Recognition of a WXG100 family protein by a helical minibinder

The target is a WXG100 family type VII secretion target from Sciscionella, or possibly one domain of it. Its binding site is a long, almost wholly helical surface, where a strip of aliphatic and aromatic side chains runs between polar and charged edges.

Target sequence: MDNIQVNFEELGATGQSLKSQSGQIADHIGQLRKKIEELETIWEGGAGGDFQNAKNRWMTAANDLERTLEQIAKTVDAVHENYVATEGANQKRFAQ

The binder has 63 residues, arranged as two helices joined by a loop.

Starting design: MSKKEKLLKEIEDDAETLIKEIKSLRSLLKRFKKNGGVKFDPPYDPDEFLDDFEEVFKDILKA

A model of the two together, with the target as the first chain:
Amino acid sequence: MDNIQVNFEELGATGQSLKSQSGQIADHIGQLRKKIEELETIWEGGAGGDFQNAKNRWMTAANDLERTLEQIAKTVDAVHENYVATEGANQKRFAQ
Amino acid sequence: MSKKEKLLKEIEDDAETLIKEIKSLRSLLKRFKKNGGVKFDPPYDPDEFLDDFEEVFKDILKA
Repeated sequence: MDNIQVNFEELGATGQSLKSQSGQIADHIGQLRKKIEELETIWEGGAGGDFQNAKNRWMTAANDLERTLEQIAKTVDAVHENYVATEGANQKRFAQ
Repeated sequence: MSKKEKLLKEIEDDAETLIKEIKSLRSLLKRFKKNGGVKFDPPYDPDEFLDDFEEVFKDILKA
């Protein structure tokens, strides 16, 4: 069954998709943050307690997600590098 | 449509797109782990983020 063997090409492709998607999410978070700030500017009556609470929770969640996205990208790079190094060492042992 | 209404619509559309992207990210992460990829142990759980994010999104739309 295909699931037993490590598919290096799919691991690499899935890793690259993860990094690409993480970058797109980070970009969209930034764009949405700007729009929420603009909404606050035009929110007459002074952004009331409910809006300020929602905005603060938003900023907290967005910051935490951005941090998670950075960790995903770093983890993908580390796993890919470690896997390539392990595969290279195994090949040298078999090729002798 | 007023400027406020237009901006709220844009925020709603962006939030819906972001939620779909986060769900797609979760699926990709699961596949990455299945292919021998990552033992992902961050202090931030993506599922908890998604739940919190959707709750804040609903509150903004109600405002």

All structures and binding outcomes described here come from computation, and none has been measured. At the start, the binder's first helix follows the target from Trp43 back to Leu11, its loop lies along target residues Asp64 to Val79, and its second helix covers target Trp58. Each variant makes several swaps in the working design, the best so far, and is compared with it.

With E10R, S24K, F40Y and A63V, predicted affinity is maintained, and the starting design stays in place. Binder Arg10 still lies against target Lys35 but cannot form the salt bridge that glutamate made. In the loop, Tyr40 gives up the hold that phenylalanine had on target Thr68, Gln71 and Ile72, and the terminal Val63 leaves target Trp43. Binder Lys24 and its neighbours engage target Gln21 more closely, which may offset these losses.

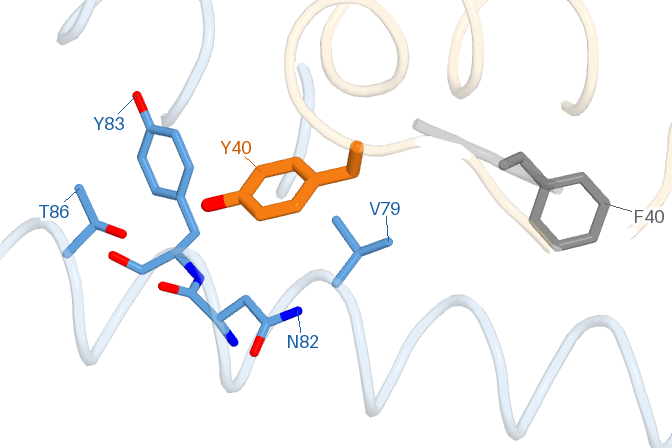
F40Y near target Val79, Asn82 and Tyr83, with the old binder laid onto the new pose, the old side chain gray, the new one orange and target residues blue. Dashes in these pictures mark polar contacts in a single prediction; the text follows the consensus of the predictions, so the two can differ.

In the L7W, L18W, E21K and L28F variant, modelled recognition is far poorer. The three binder leucines had rested along the target near Leu39, Ile25 and Leu18 respectively, while Glu21 made a hydrogen bond to target His28. Three aromatic rings and a charge reversal may be more than this face of the first helix can accommodate, but the variant cannot be placed reliably, so its contacts are unknown.

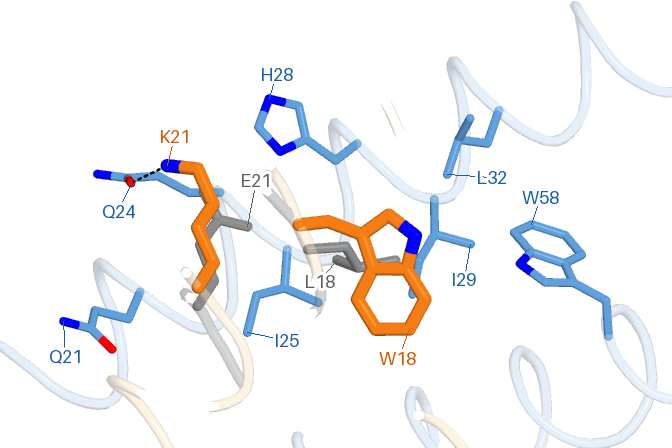
L18W and E21K beside target Ile25, His28 and Ile29.

The E21S, I22W and L28V variant is predicted to bind worse. Binder Ser21 keeps contact with target Ile25 but loses the hydrogen bond to His28, and the shorter Val28 reaches target Leu18 without Ser17. Binder Trp22 meets target Leu65 as isoleucine did, yet nearby Leu25 parts from target Ile72, suggesting a disturbed fit.

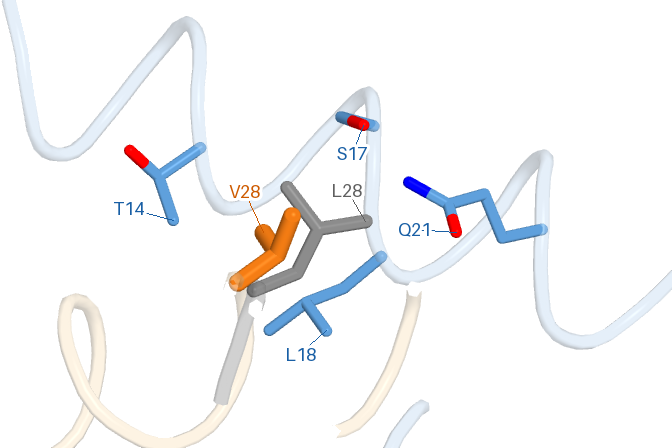
L28V beside target Ser17, Leu18 and Gln21.

Following L7I and D59I, computed affinity is about the same, and neither swap is kept. Binder Ile7 exchanges target Lys35 for the nonpolar Ile42 while retaining Glu38 and Leu39. On the second helix, Ile59 lies against target Asp50 and Ala54, at the cost of aspartate's salt bridge to target Arg57. Gains and losses appear to cancel.

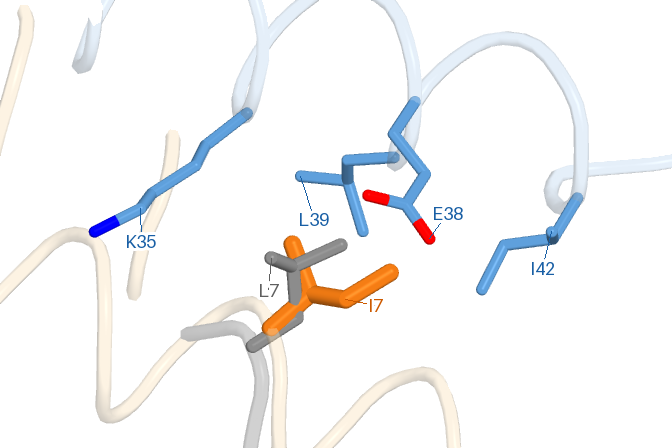
L7I among target Lys35, Glu38, Leu39 and Ile42.

In the E21D, L25T, Y44E and F53K variant, predicted recognition is poorer. Binder Asp21 forms hydrogen bonds to target Gln21 and His28, but the other swaps strip away nonpolar contact. Where binder Leu25 spanned target Leu18, Gln21, Ile25 and Ile72, threonine reaches only Ile25. Binder Glu44 leaves target Asp64 and Thr68, and Lys53 abandons target Trp58. The added hydrogen bonding probably cannot repay so much lost burial.

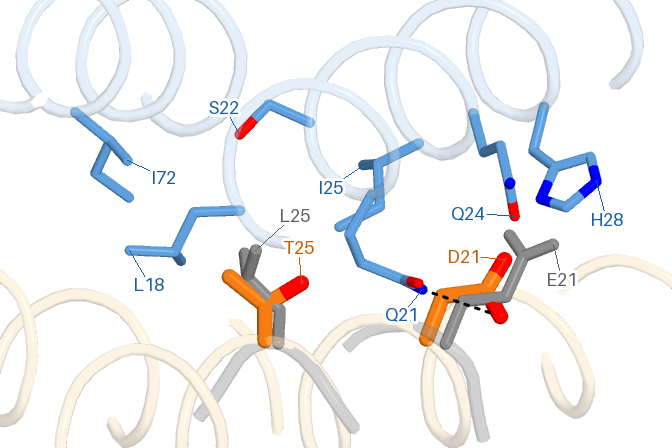
E21D and L25T near target Gln21, Ile25, His28 and Ile72.

The D52E, V56L and D59I variant is expected to bind better, and it becomes the working design. Binder Asp52 had no lasting partner, whereas the longer glutamate lies along target Trp58 and Ala61 and forms a salt bridge with Arg57. Binder Leu56 keeps target Trp58 and extends to Phe51, Ala54 and Lys55, while Ile59 covers target Asp50 and Phe51. D59I brought no net gain alongside L7I, so a plausible reading is that Glu52 takes over the charge pairing as the rest of the helix adds hydrophobic contact.

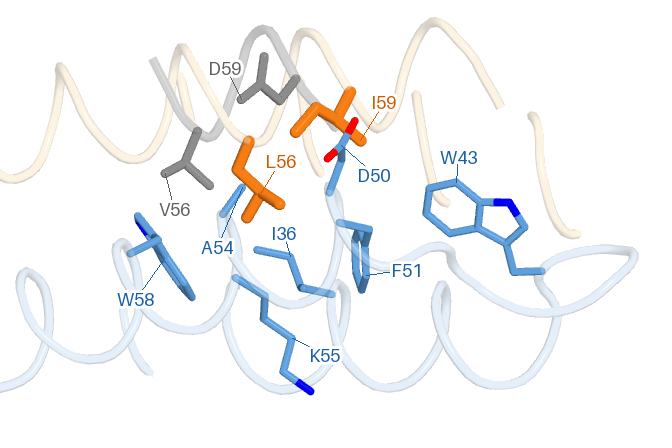
V56L and D59I near target Asp50, Phe51, Ala54 and Trp58, with the old binder laid onto the new pose.

After L18Y, P43M and I60V, predicted affinity decreases. Binder Tyr18 makes a hydrogen bond to the backbone of target His28 and meets Leu32, but leaves Ile25 and Ile29, which leucine had covered. Binder Met43 finds no stable partner, and Val60 adds target Trp43 to Leu39 and Phe51. Binder Ile11 also loses target Ile36 and Leu39, so the first helix may sit less snugly.

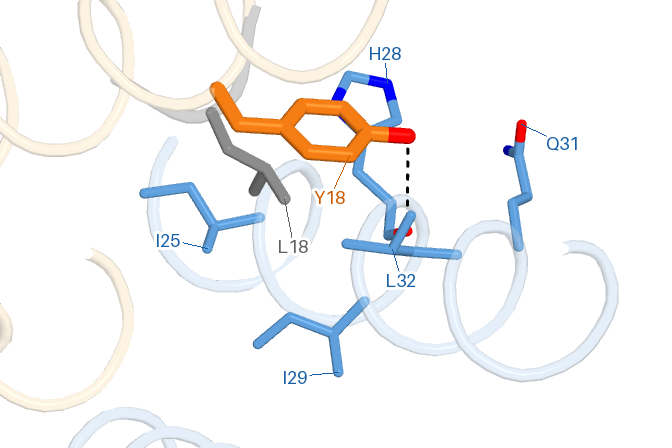
L18Y among target Ile25, His28, Ile29 and Leu32.

In the L7M and F53R variant, computed recognition is poorer. Binder Met7 touches the same target residues that isoleucine did earlier, Glu38, Leu39 and Ile42. The likelier cause is at binder position 53, where phenylalanine lay against target Leu32 and Trp58 and arginine holds neither. A charged group is costly to bury on such a nonpolar surface.

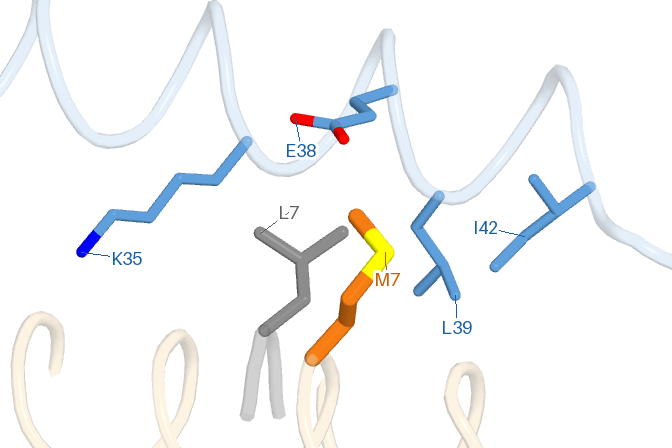
L7M beside target Glu38, Leu39 and Ile42.

The L7I and L29K variant is predicted to bind better, and both swaps are carried forward. Binder Ile7 again shifts from target Lys35 to Ile42. Lys29 only grazes target Leu18 and Ile72, which leucine had covered, while binder Pro42 settles against target Gln71 and Ile72. These contacts do not clearly explain the gain, and neither swap is tested alone.

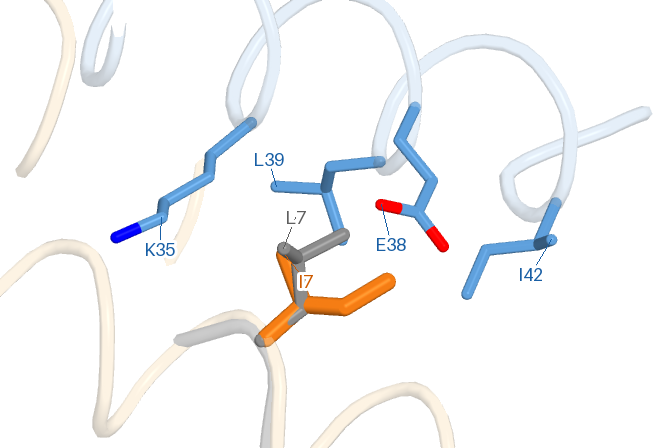
L7I with target Lys35, Glu38, Leu39 and Ile42.

With L18E, K29L, N35A and P42Q, modelled affinity falls sharply. Binder Leu29 recovers its old contacts and Ala35 keeps target Glu10 and Leu11, but Gln42 loses proline's seat on target Gln71 and Ile72. Binder Glu18 makes a hydrogen bond to target His28 while giving up Ile25 and Ile29. Placing a carboxylate by this aliphatic patch is probably a large part of the cost.

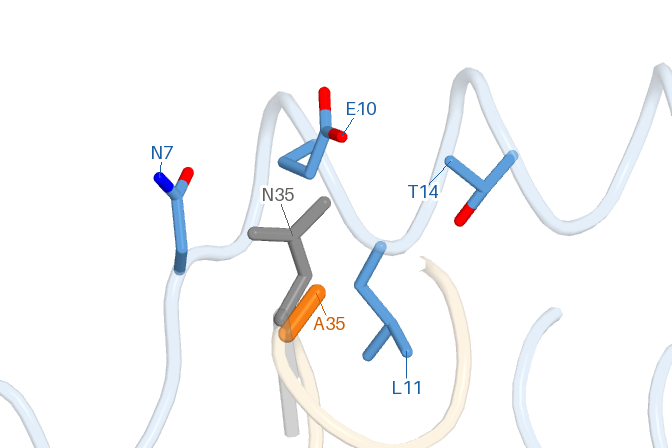
N35A near target Asn7, Glu10, Leu11 and Thr14.

In the I7T, D41N, E52Y and I59V variant, predicted recognition is much poorer. The small, polar binder Thr7 retains target Leu39 but not Glu38 or Ile42. Binder Tyr52 still lies on target Arg57 and Trp58, though without a charge to pair with the arginine. Binder Val59 keeps isoleucine's partners, and position 41 was marginal already, so the swaps at 7 and 52 are the stronger suspects.

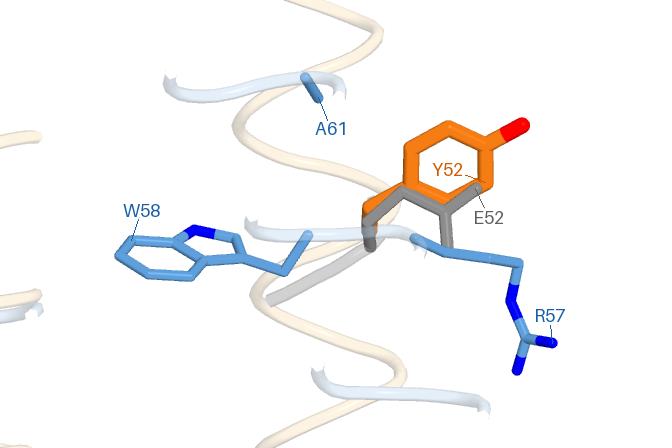
E52Y beside target Arg57, Trp58 and Ala61.

The E10Q, I11L, D14I and G36H variant is computed to bind better and becomes the working design. Binder Ile14 trades a salt bridge with target Lys35 for contact with His28, Gln31 and Leu32, while binder Gln10 supplies that lysine with a hydrogen bond. Binder Leu11 keeps target Lys35 and Ile36 but releases Leu32. At the far end of the helix, where glycine offered almost nothing, His36 meets target Leu11 and forms a hydrogen bond to Tyr83. Added surface at either end could account for the gain.

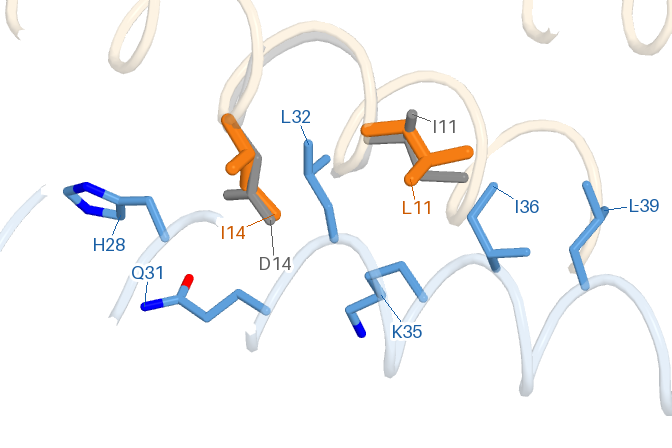
I11L and D14I along target His28, Gln31, Leu32, Lys35 and Ile36.

Following L11E, Y44I and F53V, expected affinity decreases greatly. Binder Glu11 puts a charge against target Leu32 and Ile36, for which a hydrogen bond to the backbone is probably poor compensation. Binder Tyr44 had covered target Ala61, Asp64 and Leu65 and bonded to the Ala61 backbone, whereas isoleucine touches only Thr68. The smaller binder Val53 keeps target Trp58 but no longer spans to Leu32.

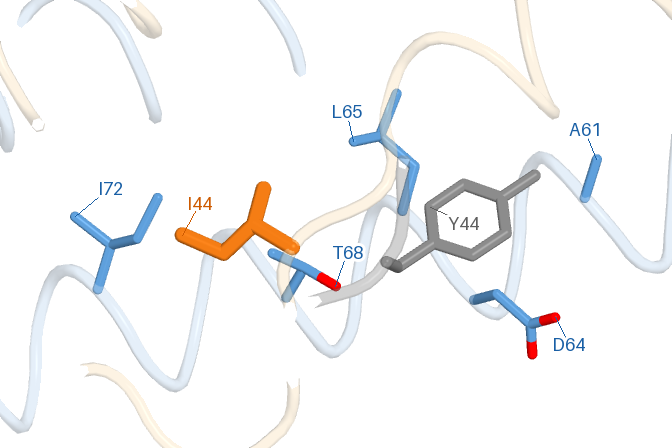
Y44I near target Ala61, Asp64, Leu65 and Thr68.

In the L28K, R31F and F32L variant, predicted recognition is intact but no better, and the working design is unchanged. Binder Phe32 had a broad seat that included target Leu11, Leu18, Val76 and Val79, while leucine touches only Thr14. In apparent compensation, binder Phe31 lies on target Glu10 and Thr14, and Lys28 forms hydrogen bonds to the polar edge at target Ser17 and Gln21.

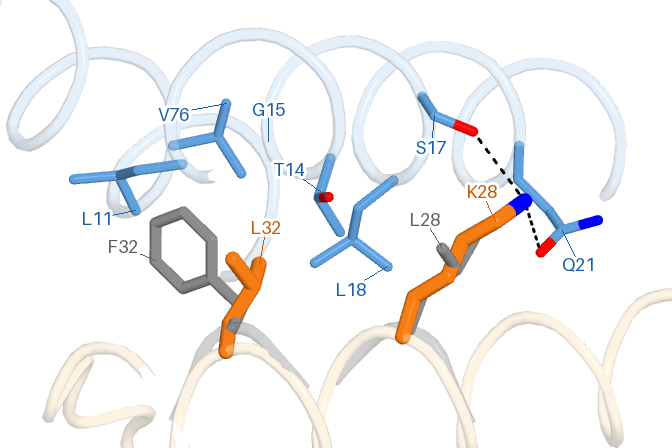
F32L and L28K near target Leu11, Thr14, Ser17, Leu18 and Gln21.

The Q10E, L11I, H36Y and A63Q variant is modelled to bind about as well, and it is not adopted. Binder Glu10 forms a salt bridge with target Lys35 but approaches the like charge of Glu38. Binder Ile11 adds target Leu32 and Leu39, Tyr36 trades target Tyr83 for hydrogen bonds to the backbone of Asn7 and Leu11, and Gln63 stays on target Trp43. With binder Tyr44 also losing target Ala61, the exchange seems even.

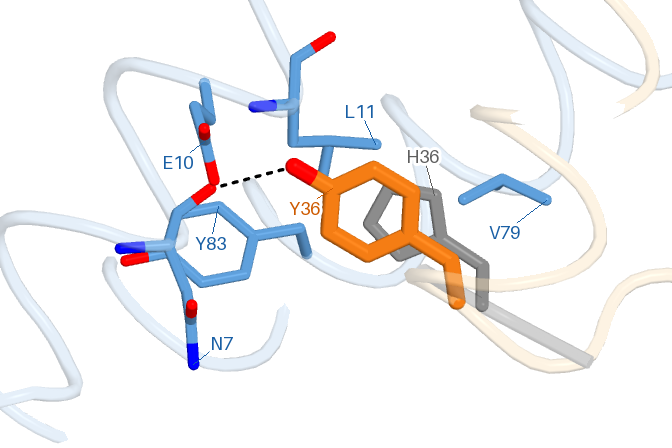
H36Y among target Asn7, Leu11 and Tyr83.

After I14Y, L18V, D41N and I59Y, predicted affinity drops steeply. Binder Tyr14 loses target His28, the shorter Val18 no longer reaches target Ile25, and Tyr59 moves from target Phe51 to Ala54. Binder position 41 remains peripheral. The three helical sites seem sensitive to size and shape, although their separate effects cannot be resolved.

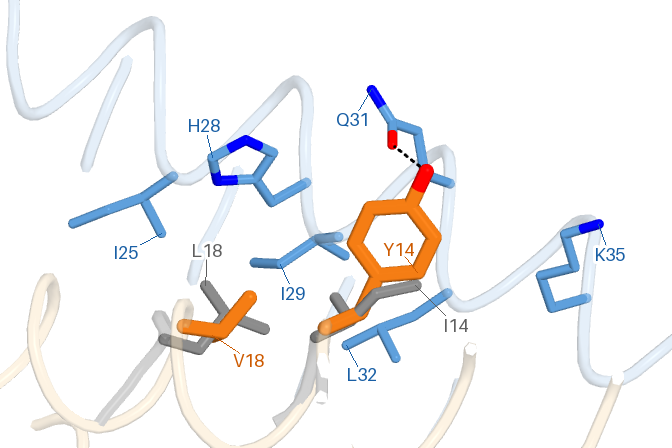
I14Y and L18V beside target Ile25, His28, Gln31 and Leu32.

The best design overall is therefore the working design carrying L7I, E10Q, I11L, D14I, L29K, G36H, D52E, V56L and D59I. It is predicted to bind far better than the starting design, and its interface is modelled with confidence.

Final design: MSKKEKILKQLEDIAETLIKEIKSLRSLKKRFKKNHGVKFDPPYDPDEFLDEFEELFKIILKA

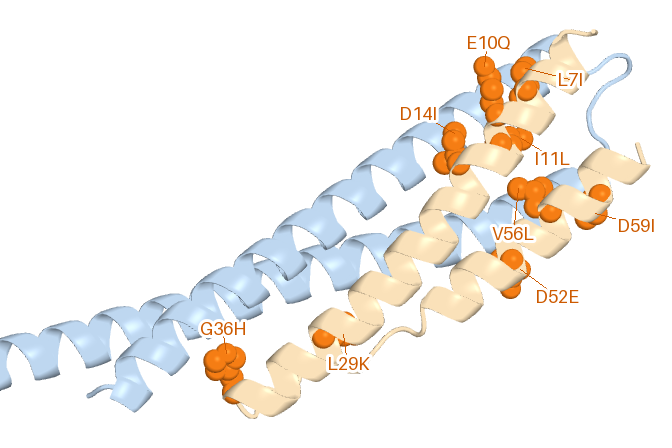
The whole final complex, with the target pale blue, the binder pale orange and side chains that differ from the start as orange spheres.

The predictions favor a binder that covers the target's nonpolar strip with closely fitted side chains, though each preference is inferred from swaps made in groups. On the first helix, this means medium aliphatic residues at positions 7, 11, 14, 18 and 25, facing the target from Ile42 back to Gln21. On the second, binder Phe49, Phe53, Leu56 and Ile59 cover the region around target Trp58 and Phe51, with Tyr44 in the loop over target Ala61 and Leu65. Polar groups are favored at the edges: binder Glu52 for target Arg57, Glu21 for target His28, glutamine or glutamate at 10 for target Lys35, and a hydrogen-bonding ring at 36 near target Leu11.

The predictions tolerate some exchange at binder positions 28, 31, 32, 40 and 63. They disfavor variants that put charge at 11, 18 or 53, threonine at 7 or 25, or bulky rings at 14, 18 or 59. Every variant that replaces binder Leu18, Glu21, Tyr44 or Phe53 is predicted to bind worse, which argues for keeping those residues.